Engineer: What surface of the target does the binder cover?

Analyst: A patch of short helices and adjoining loops on a CBS domain-containing protein from a Nitrospinota bacterium, mixing charged, polar and hydrophobic side chains. The binder is a nanobody. Every structure and binding effect here is computed rather than measured.

Engineer: The target sequence is: MSDFKTLLAVGDLVTQNVVQISGNETIKAGVKKMSEQNVSSLLVVDGNGHLTGIVTERDVVYRCVAVDVDANTTSISQIMTGNPVSIAADESIFEARNTMMAKKLNHLIVVKDNKPIGVLTSQAVLGS

The starting nanobody, numbered sequentially rather than by an antibody scheme, is: EVQLVESGGGLVQAGGSLRLSCVASGIDISNDFLAWYRQPPGNERDWVATIRIDSTNYADSVKGRFTVSRDNAKNTLYLQMNSLEPEDTATYYCWDSDYYIWGQGTLVTVSS

The predicted pose of the binder on its target:
């Protein structure tokens, strides 16, 4: 299995904290959850727990605050990125960096067996 | 290469109408969070309108007069501006939040 061996795999650097929110919750609730859980992004799920998107602090700044959206009444799903970019847990860290640079992303959703297991941040890959 | 190019600006009398276009190249904007901003002479850049898929939002100063829309087949964002007032005089910019890119702007001048 030499072609699948890498020095570091994405799954080795994922935090085990998968912080989620329903797309139906308000932006305000999302911001409070980010603050309380000390995370910069949330995985957005539907009523069945299926991944529908990702929302970041940067999205709140540019898609809510800067454009006068009412965070108390507007849902997370209105400002999230749908069909978020993901990467498999067995991919190399170098592939993760390349994906982040190519798509100008600070976060990637890490999947294993088509299920999200966490989020990889650009900060997490700097220590490698 | 990714670019946004605005057009459709010009001189118009108060009460008139203009339609601005923003043509995207190098990216598909169909699912992006897109916005129009404007910068009046000597002032800061102000938000005007946003669109994502079919969801739109407008600044209070333009609500009812401006309509944002897009044509996915032409990869183009539009701003229909009706009942223009001298206070609408500005350079208008389109912005793509997903790629963090701005167009170069198109000048709209509304004379009294």
């Amino acid at each position: 299995m030499s072609d699948f061996k890498t020095l570091l795999a994405v799954g080795d650097l994922v935090t085990q904290n998968v912080v989620q929110i329903s797309g139906n919750e308000t932006i305000k609730a999302g911001v409070k959850k980010m603050s309380e859980q000390n995370v910069s992004s949330l995985l957005v799920v539907d009523g069945n727990g299926h991944l529908t998107g990702i929302v970041t602090e940067r999205d709140v700044v540019y898609r809510c605050v800067a454009v006068d959206v009412d965070a108390n009444t507007t849902s997370i799903s209105q400002i999230m990125t749908g069909n978020p970019v993901s990467i498999a847990a067995d991919e190399s860290i170098f592939e993760a960096r390349n994906t982040m640079m190519a798509k100008k992303l600070n976060h990637l959703i890490v999947v294993k067996d088509n299920k999200p297991i966490g989020v990889l941040t650009s900060q997490a890959v700097l220590g490698s | 290469e990714v670019q946004l190019v605005e057009s459709g600006g010009g001189l118009v009398q108060a009460g008139g109408s203009l339609r601005l276009s923003c043509v995207a190249s190098g990216i598909d904007i169909s699912n992006d969070f897109l916005a129009w901003y404007r910068q009046p002479p000597g002032n800061e850049r102000d938000w005007v309108a946003t669109i994502r898929i079919d969801s739109t939002n407008y600044a209070d100063s333009v609500k009812g007069r401006f309509t944002v829309s897009r044509d996915n087949a032409k990869n183009t964002l539009y701003l229909q501006m009706n009942s223009l007032e001298p206070e609408d005089t500005a350079t208008y910019y389109c912005w793509d939040s997903d790629y963090y890119i701005w167009g170069q702007g198109t000048l709209v001048t509304v004379s009294s």

What does Ser97Trp do in the binder's CDR3?

Analyst: Ser97 hydrogen-bonds to the target's Arg63. With tryptophan, predicted affinity is lower, and no reliable binding pose emerges. The large ring probably crowds a spot that suits a small polar group.

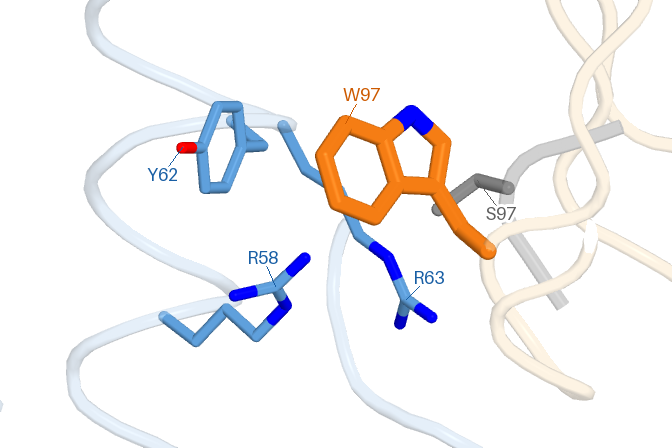
Ser97Trp beside the target's Arg58, Tyr62 and Arg63, with the old side chain gray, the new one orange and target residues blue. Only one of the repeated predictions is pictured each time, with dashes for its possible hydrogen bonds; a bond that most other predictions lack is treated as absent in the text.

Engineer: What about Phe33Tyr, in CDR1?

Analyst: Phe33 rests against the target's Arg63. The mutant has lower predicted affinity, and its placement is uncertain. Only a hydroxyl is added, so there may be no room or polar partner at the ring's tip.

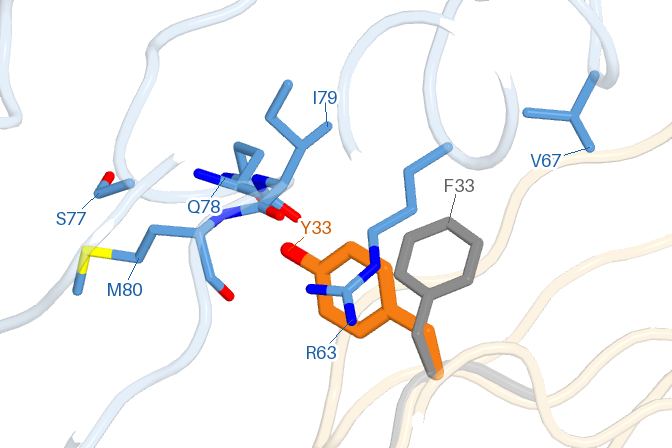
Phe33Tyr, overlaid on the working design's pose, near the target's Arg63, Val67 and Ile79.

Engineer: And Ser97Arg?

Analyst: This replaces the serine that bonds to the target's Arg63. Predicted affinity is lower, with no dependable pose. A long, positive side chain is likely a poor neighbor for that arginine.

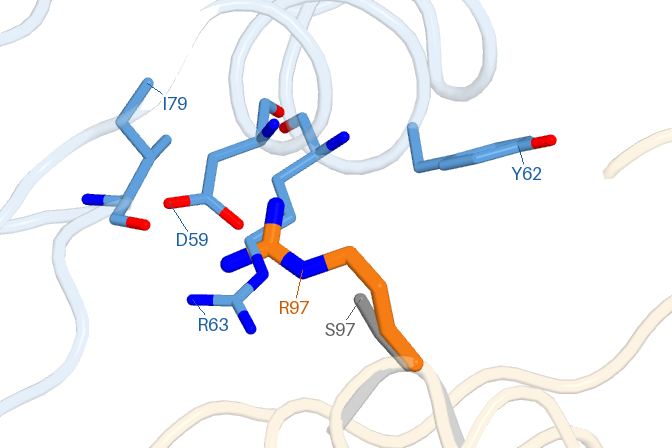
Ser97Arg, overlaid on the working design's pose, near the target's Asp59, Tyr62 and Arg63.

Engineer: How does Arg52Gln fare in CDR2?

Analyst: Arg52 only grazes the target's Ser77, Gln78, Met80 and Gly82. Glutamine gives lower predicted affinity and leaves the binding mode unresolved, so the starting design remains the working design. Such light contacts don't explain the loss.

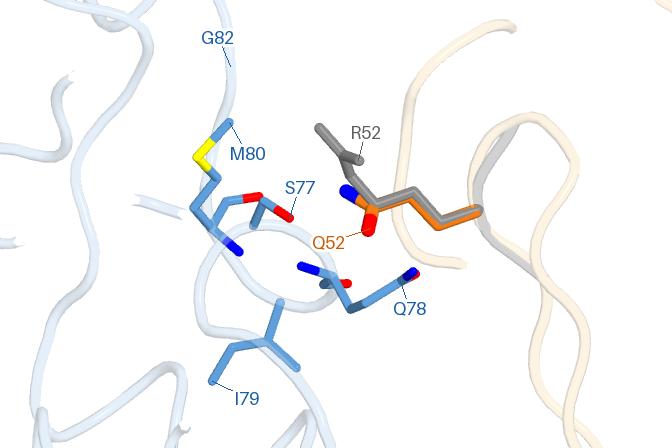
Arg52Gln, overlaid on the working design's pose, near the target's Ser77, Gln78, Met80 and Gly82.

Engineer: What happens with Tyr100Phe, in CDR3?

Analyst: Tyr100 hydrogen-bonds to the target's Arg58 and lies against both Arg58 and Tyr62. Predicted affinity is higher, and this mutant becomes the working design. Phe100 keeps only the Tyr62 contact. The ring seems to matter more than the hydroxyl, whose bond may not repay the cost of shedding water.

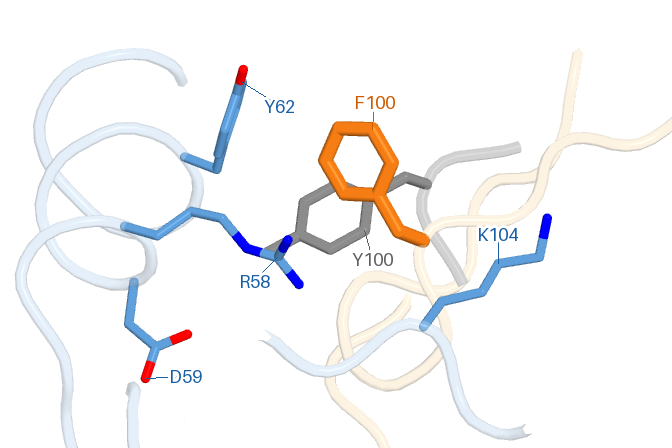
Tyr100Phe among the target's Arg58, Asp59, Tyr62 and Lys104.

Engineer: And Tyr99Asp, next door?

Analyst: Tyr99 just brushes the target's Lys104. The replacement leaves predicted affinity far lower, with no trustworthy pose. That faint contact cannot account for it, though the tyrosine might support the shape of CDR3.

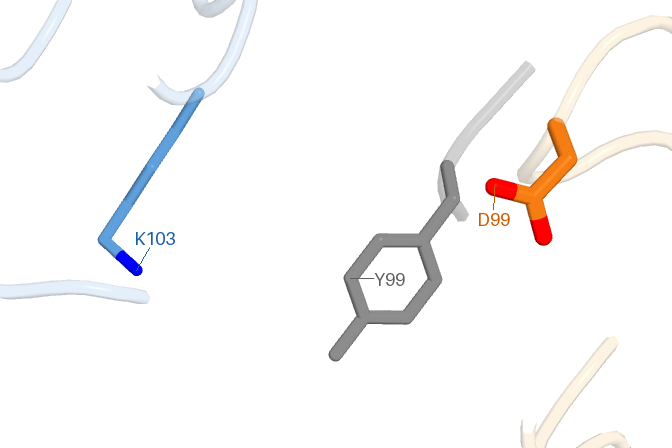
Tyr99Asp near the target's Lys103.

Engineer: What does Phe33His do?

Analyst: In the working design, Phe33 sits against the target's Arg63 and Ile79. Predicted affinity is far lower with histidine, and the complex is poorly defined. A smaller, more polar ring probably covers the hydrophobic isoleucine less well.

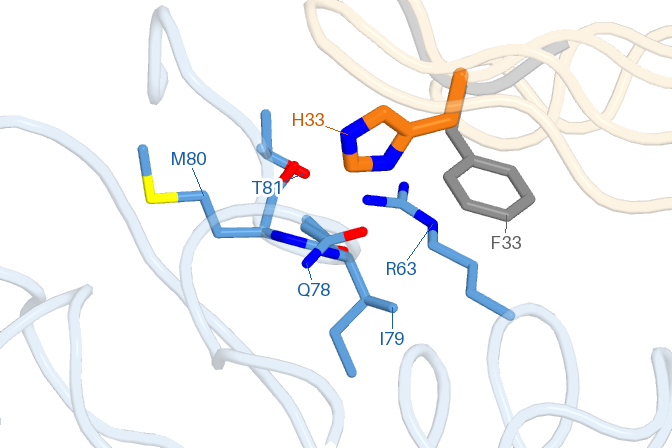
Phe33His, overlaid on the working design's pose, near the target's Arg63, Ile79 and Met80.

Engineer: And Phe33Lys?

Analyst: It removes the same ring from the target's Arg63 and Ile79. The result is much lower predicted affinity and no settled pose. Lysine lacks a flat face and would presumably bring positive charge close to that arginine.

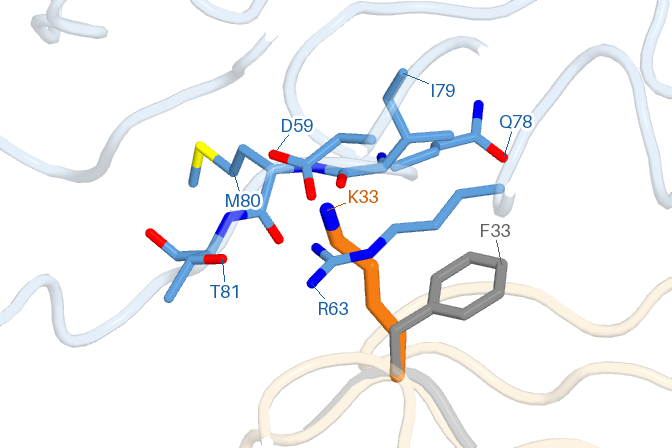
Phe33Lys, overlaid on the working design's pose, near the target's Asp59, Arg63 and Ile79.

Engineer: How about Phe100Arg?

Analyst: Phe100 leans on the target's Tyr62. For this mutant, predicted affinity is lower. Arg100 lies against the target's Arg58, bringing like charges together, and repulsion may shift the binder. Elsewhere, the binder's Trp95 leaves the target's Tyr62, while its Arg52 and Asn57 lose hydrogen bonds to the target backbone at Ser77 and Val67, respectively.

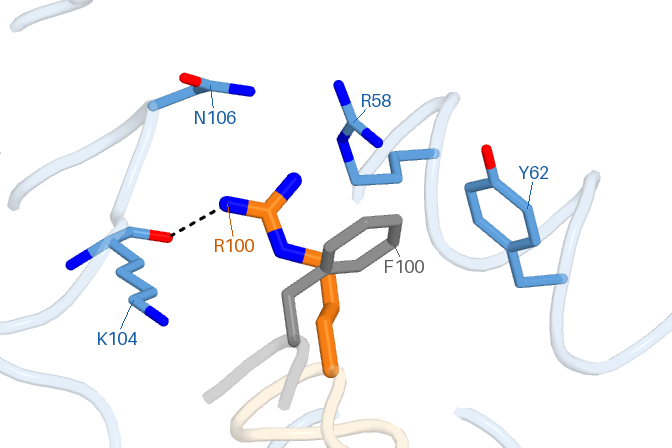
Phe100Arg among the target's Arg58, Tyr62, Lys104 and Asn106.

Engineer: What does Ser97Asp do?

Analyst: Ser97 both touches and hydrogen-bonds to the target's Arg63. Aspartate gives higher predicted affinity and joins Phe100 in the working design. It stays against Arg63 and forms salt bridges with both that residue and the target's Arg58. These probably outweigh the like charge of the target's nearby Asp59. The binder's Asn57 also gains contact with the target's Val69, while its Trp95 and Phe100 lose contact with the target's Tyr62.

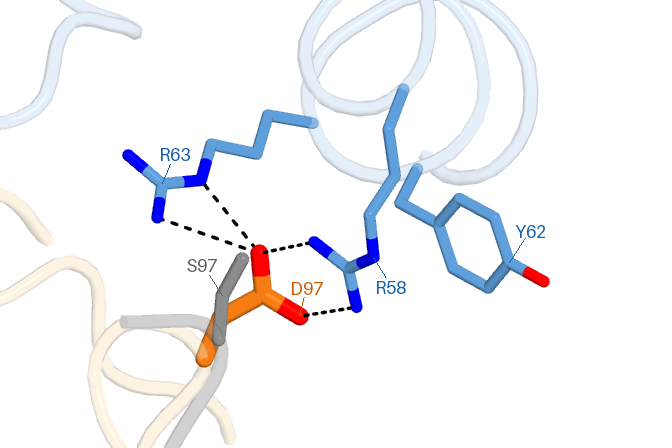
Ser97Asp beside the target's Arg58, Tyr62 and Arg63.

Engineer: And Asp98Pro, one step along CDR3?

Analyst: Asp98 makes its own salt bridge with the target's Arg63. Predicted affinity is far lower, and no convincing pose appears. Proline removes the charge and restricts the backbone, and either could be responsible.

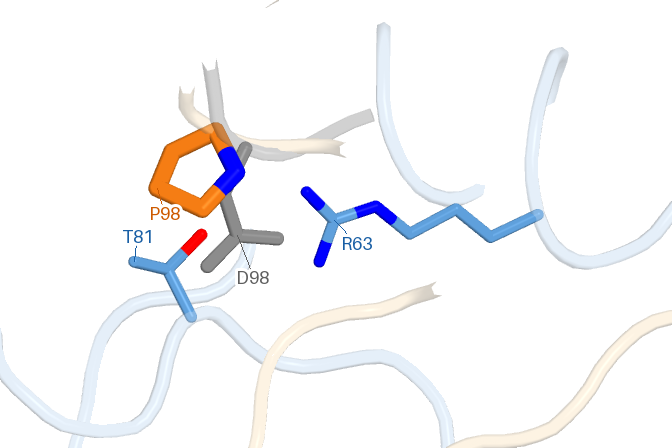
Asp98Pro, overlaid on the working design's pose, near the target's Arg63 and Thr81.

Engineer: What about Phe33Ile?

Analyst: Phe33 still contacts the target's Arg63 and Ile79. With isoleucine, predicted affinity is much lower and the binder's position is in doubt. Hydrophobicity alone seems insufficient, since a branched chain cannot reproduce a broad, flat ring.

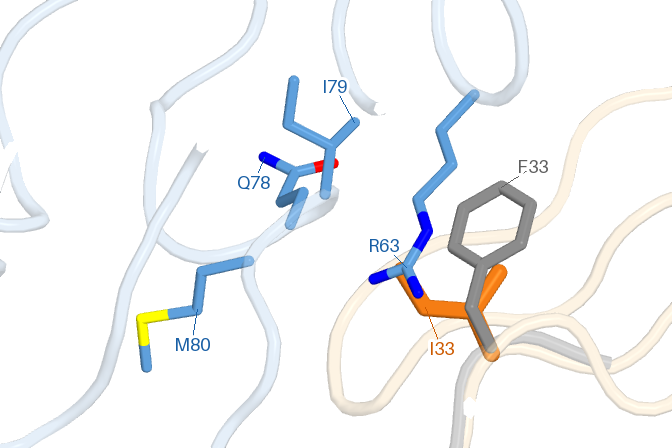
Phe33Ile, overlaid on the working design's pose, near the target's Arg63, Gln78, Ile79 and Met80.

Engineer: How does Ser55Phe fare in CDR2?

Analyst: Ser55 touches the target's Gln78 and hydrogen-bonds to it. Predicted affinity is higher, so the working design takes on Phe55. The ring gives up the bond but spreads across the target's Val69, Thr74 and Gln78. It likely buries nonpolar surface that serine is too small to reach.

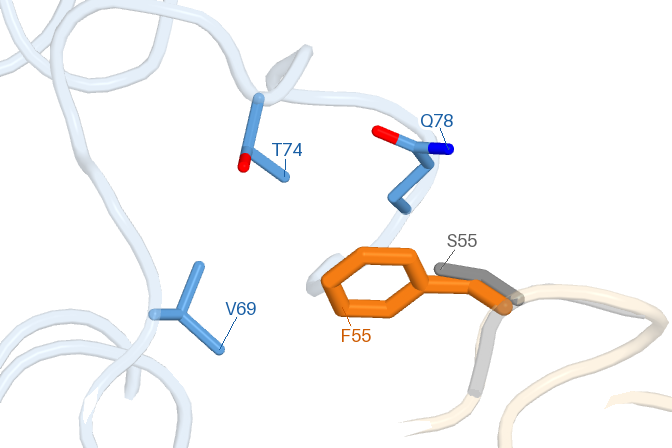
Ser55Phe beside the target's Val69, Thr74 and Gln78.

Engineer: And Phe33Arg?

Analyst: The ring being replaced lies on the target's Arg63 and Ile79. This mutant's predicted affinity is far lower, without a credible pose. Arginine has a flat end, but its charge probably suits neither neighbor.

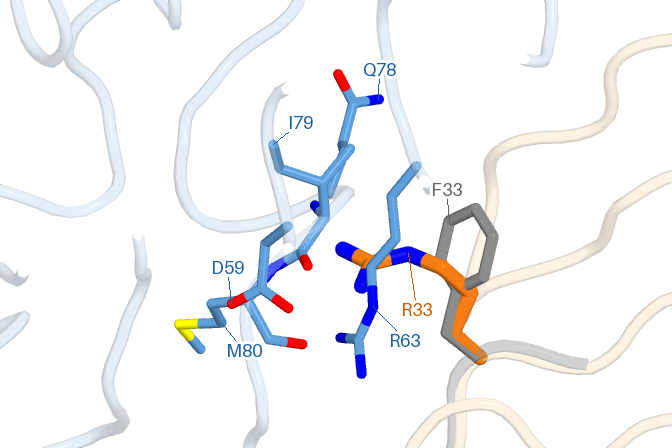
Phe33Arg, overlaid on the working design's pose, near the target's Asp59, Arg63 and Ile79.

Engineer: What happens with Asp97Pro?

Analyst: Asp97 bridges the target's Arg58 and Arg63 near Asp59, and it also rests on Arg63 and makes a backbone hydrogen bond with it. Proline brings far lower predicted affinity and no reliable pose. It cannot form either salt bridge and may distort the loop as well.

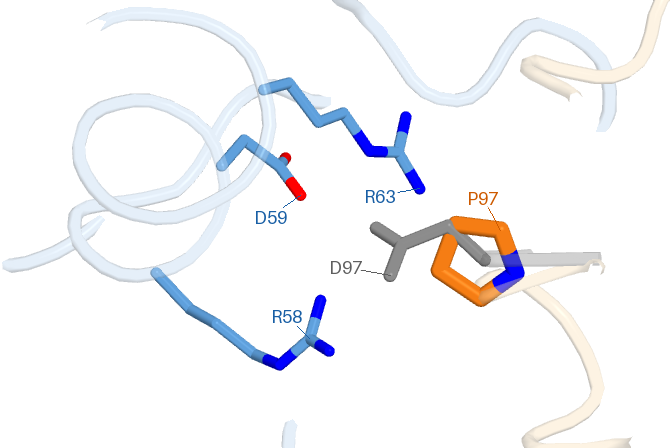
Asp97Pro, overlaid on the working design's pose, near the target's Arg58, Asp59 and Arg63.

Engineer: What does Arg52Trp do?

Analyst: In the working design, Arg52 hydrogen-bonds to the target backbone at Ser77 and Met80. Predicted affinity is much lower with tryptophan, and the pose is unresolved. A bulky, rigid ring probably cannot match arginine's reach and multiple hydrogen-bond donors.

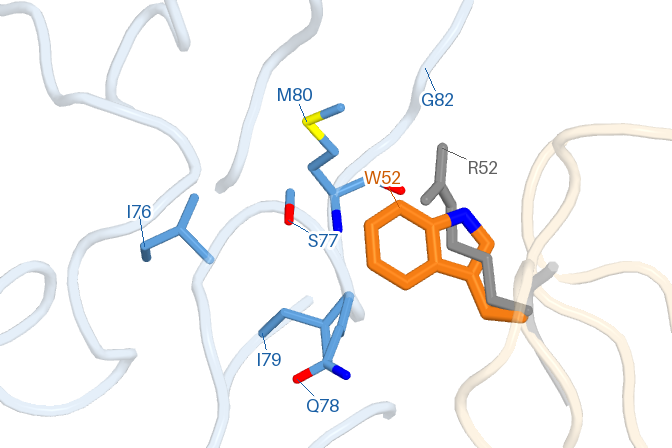
Arg52Trp, overlaid on the working design's pose, near the target's Ser77, Gln78 and Met80.

Engineer: And Arg52His?

Analyst: It replaces the same link to the target backbone at Ser77 and Met80. Predicted affinity comes out lower. His52 bonds to the target backbone at Gln78 and Met80 and touches Gln78, while the binder's Asn57 loses contact with the target's Val69. Hydrogen bonding alone seems not to be enough. As with glutamine and tryptophan, arginine's length or charge may be what is missing.

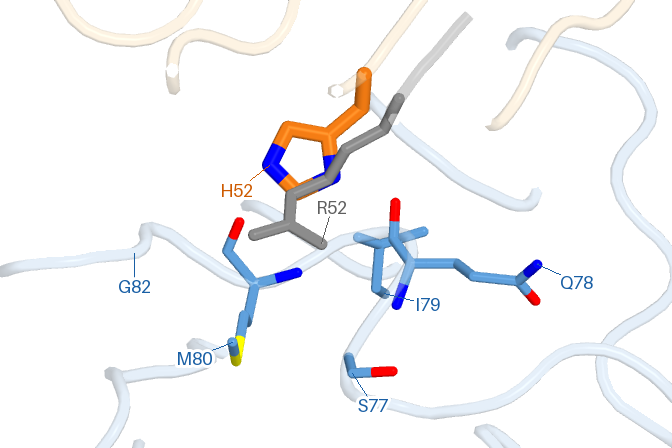
Arg52His beside the target's Ser77, Gln78 and Met80.

Engineer: Which design is best overall?

Analyst: The one carrying Tyr100Phe, Ser97Asp and Ser55Phe. Its predicted affinity is far higher than the starting design's, and its interface is modelled with confidence.

Its sequence is: EVQLVESGGGLVQAGGSLRLSCVASGIDISNDFLAWYRQPPGNERDWVATIRIDFTNYADSVKGRFTVSRDNAKNTLYLQMNSLEPEDTATYYCWDDDYFIWGQGTLVTVSS

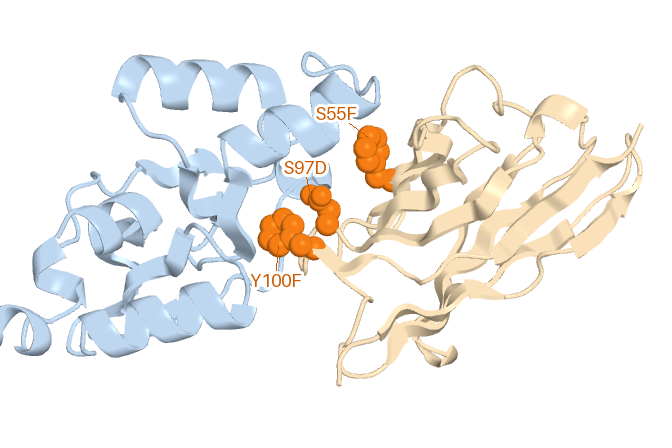
The whole final complex, with the target pale blue, the binder pale orange and the side chains that differ from the start as orange spheres.

Engineer: So what does this target want from a binder?

Analyst: The predictions favor acidic side chains at binder positions 97 and 98. Both pair with the target's Arg63, and Asp97 also reaches Arg58. They favor phenylalanine at three binder positions: 33 against the target's Arg63 and Ile79, 55 across its Val69, Thr74 and Gln78, and 100, which ends up against its Arg58 and Lys104.

The binder's Arg52 is preferred for bonding to the target backbone, and its Tyr99 is worth keeping despite little direct contact. The binder's Trp47, Thr50 and Asn57 complete the interface around the target's Val67, Asp68 and Val69, though no mutant tests them.

The predictions disfavor positive charge at binder positions 33, 97 and 100, tryptophan at 52 or 97, and proline at 97 or 98. Position 33 tolerates none of the replacements tried, not even one added hydroxyl.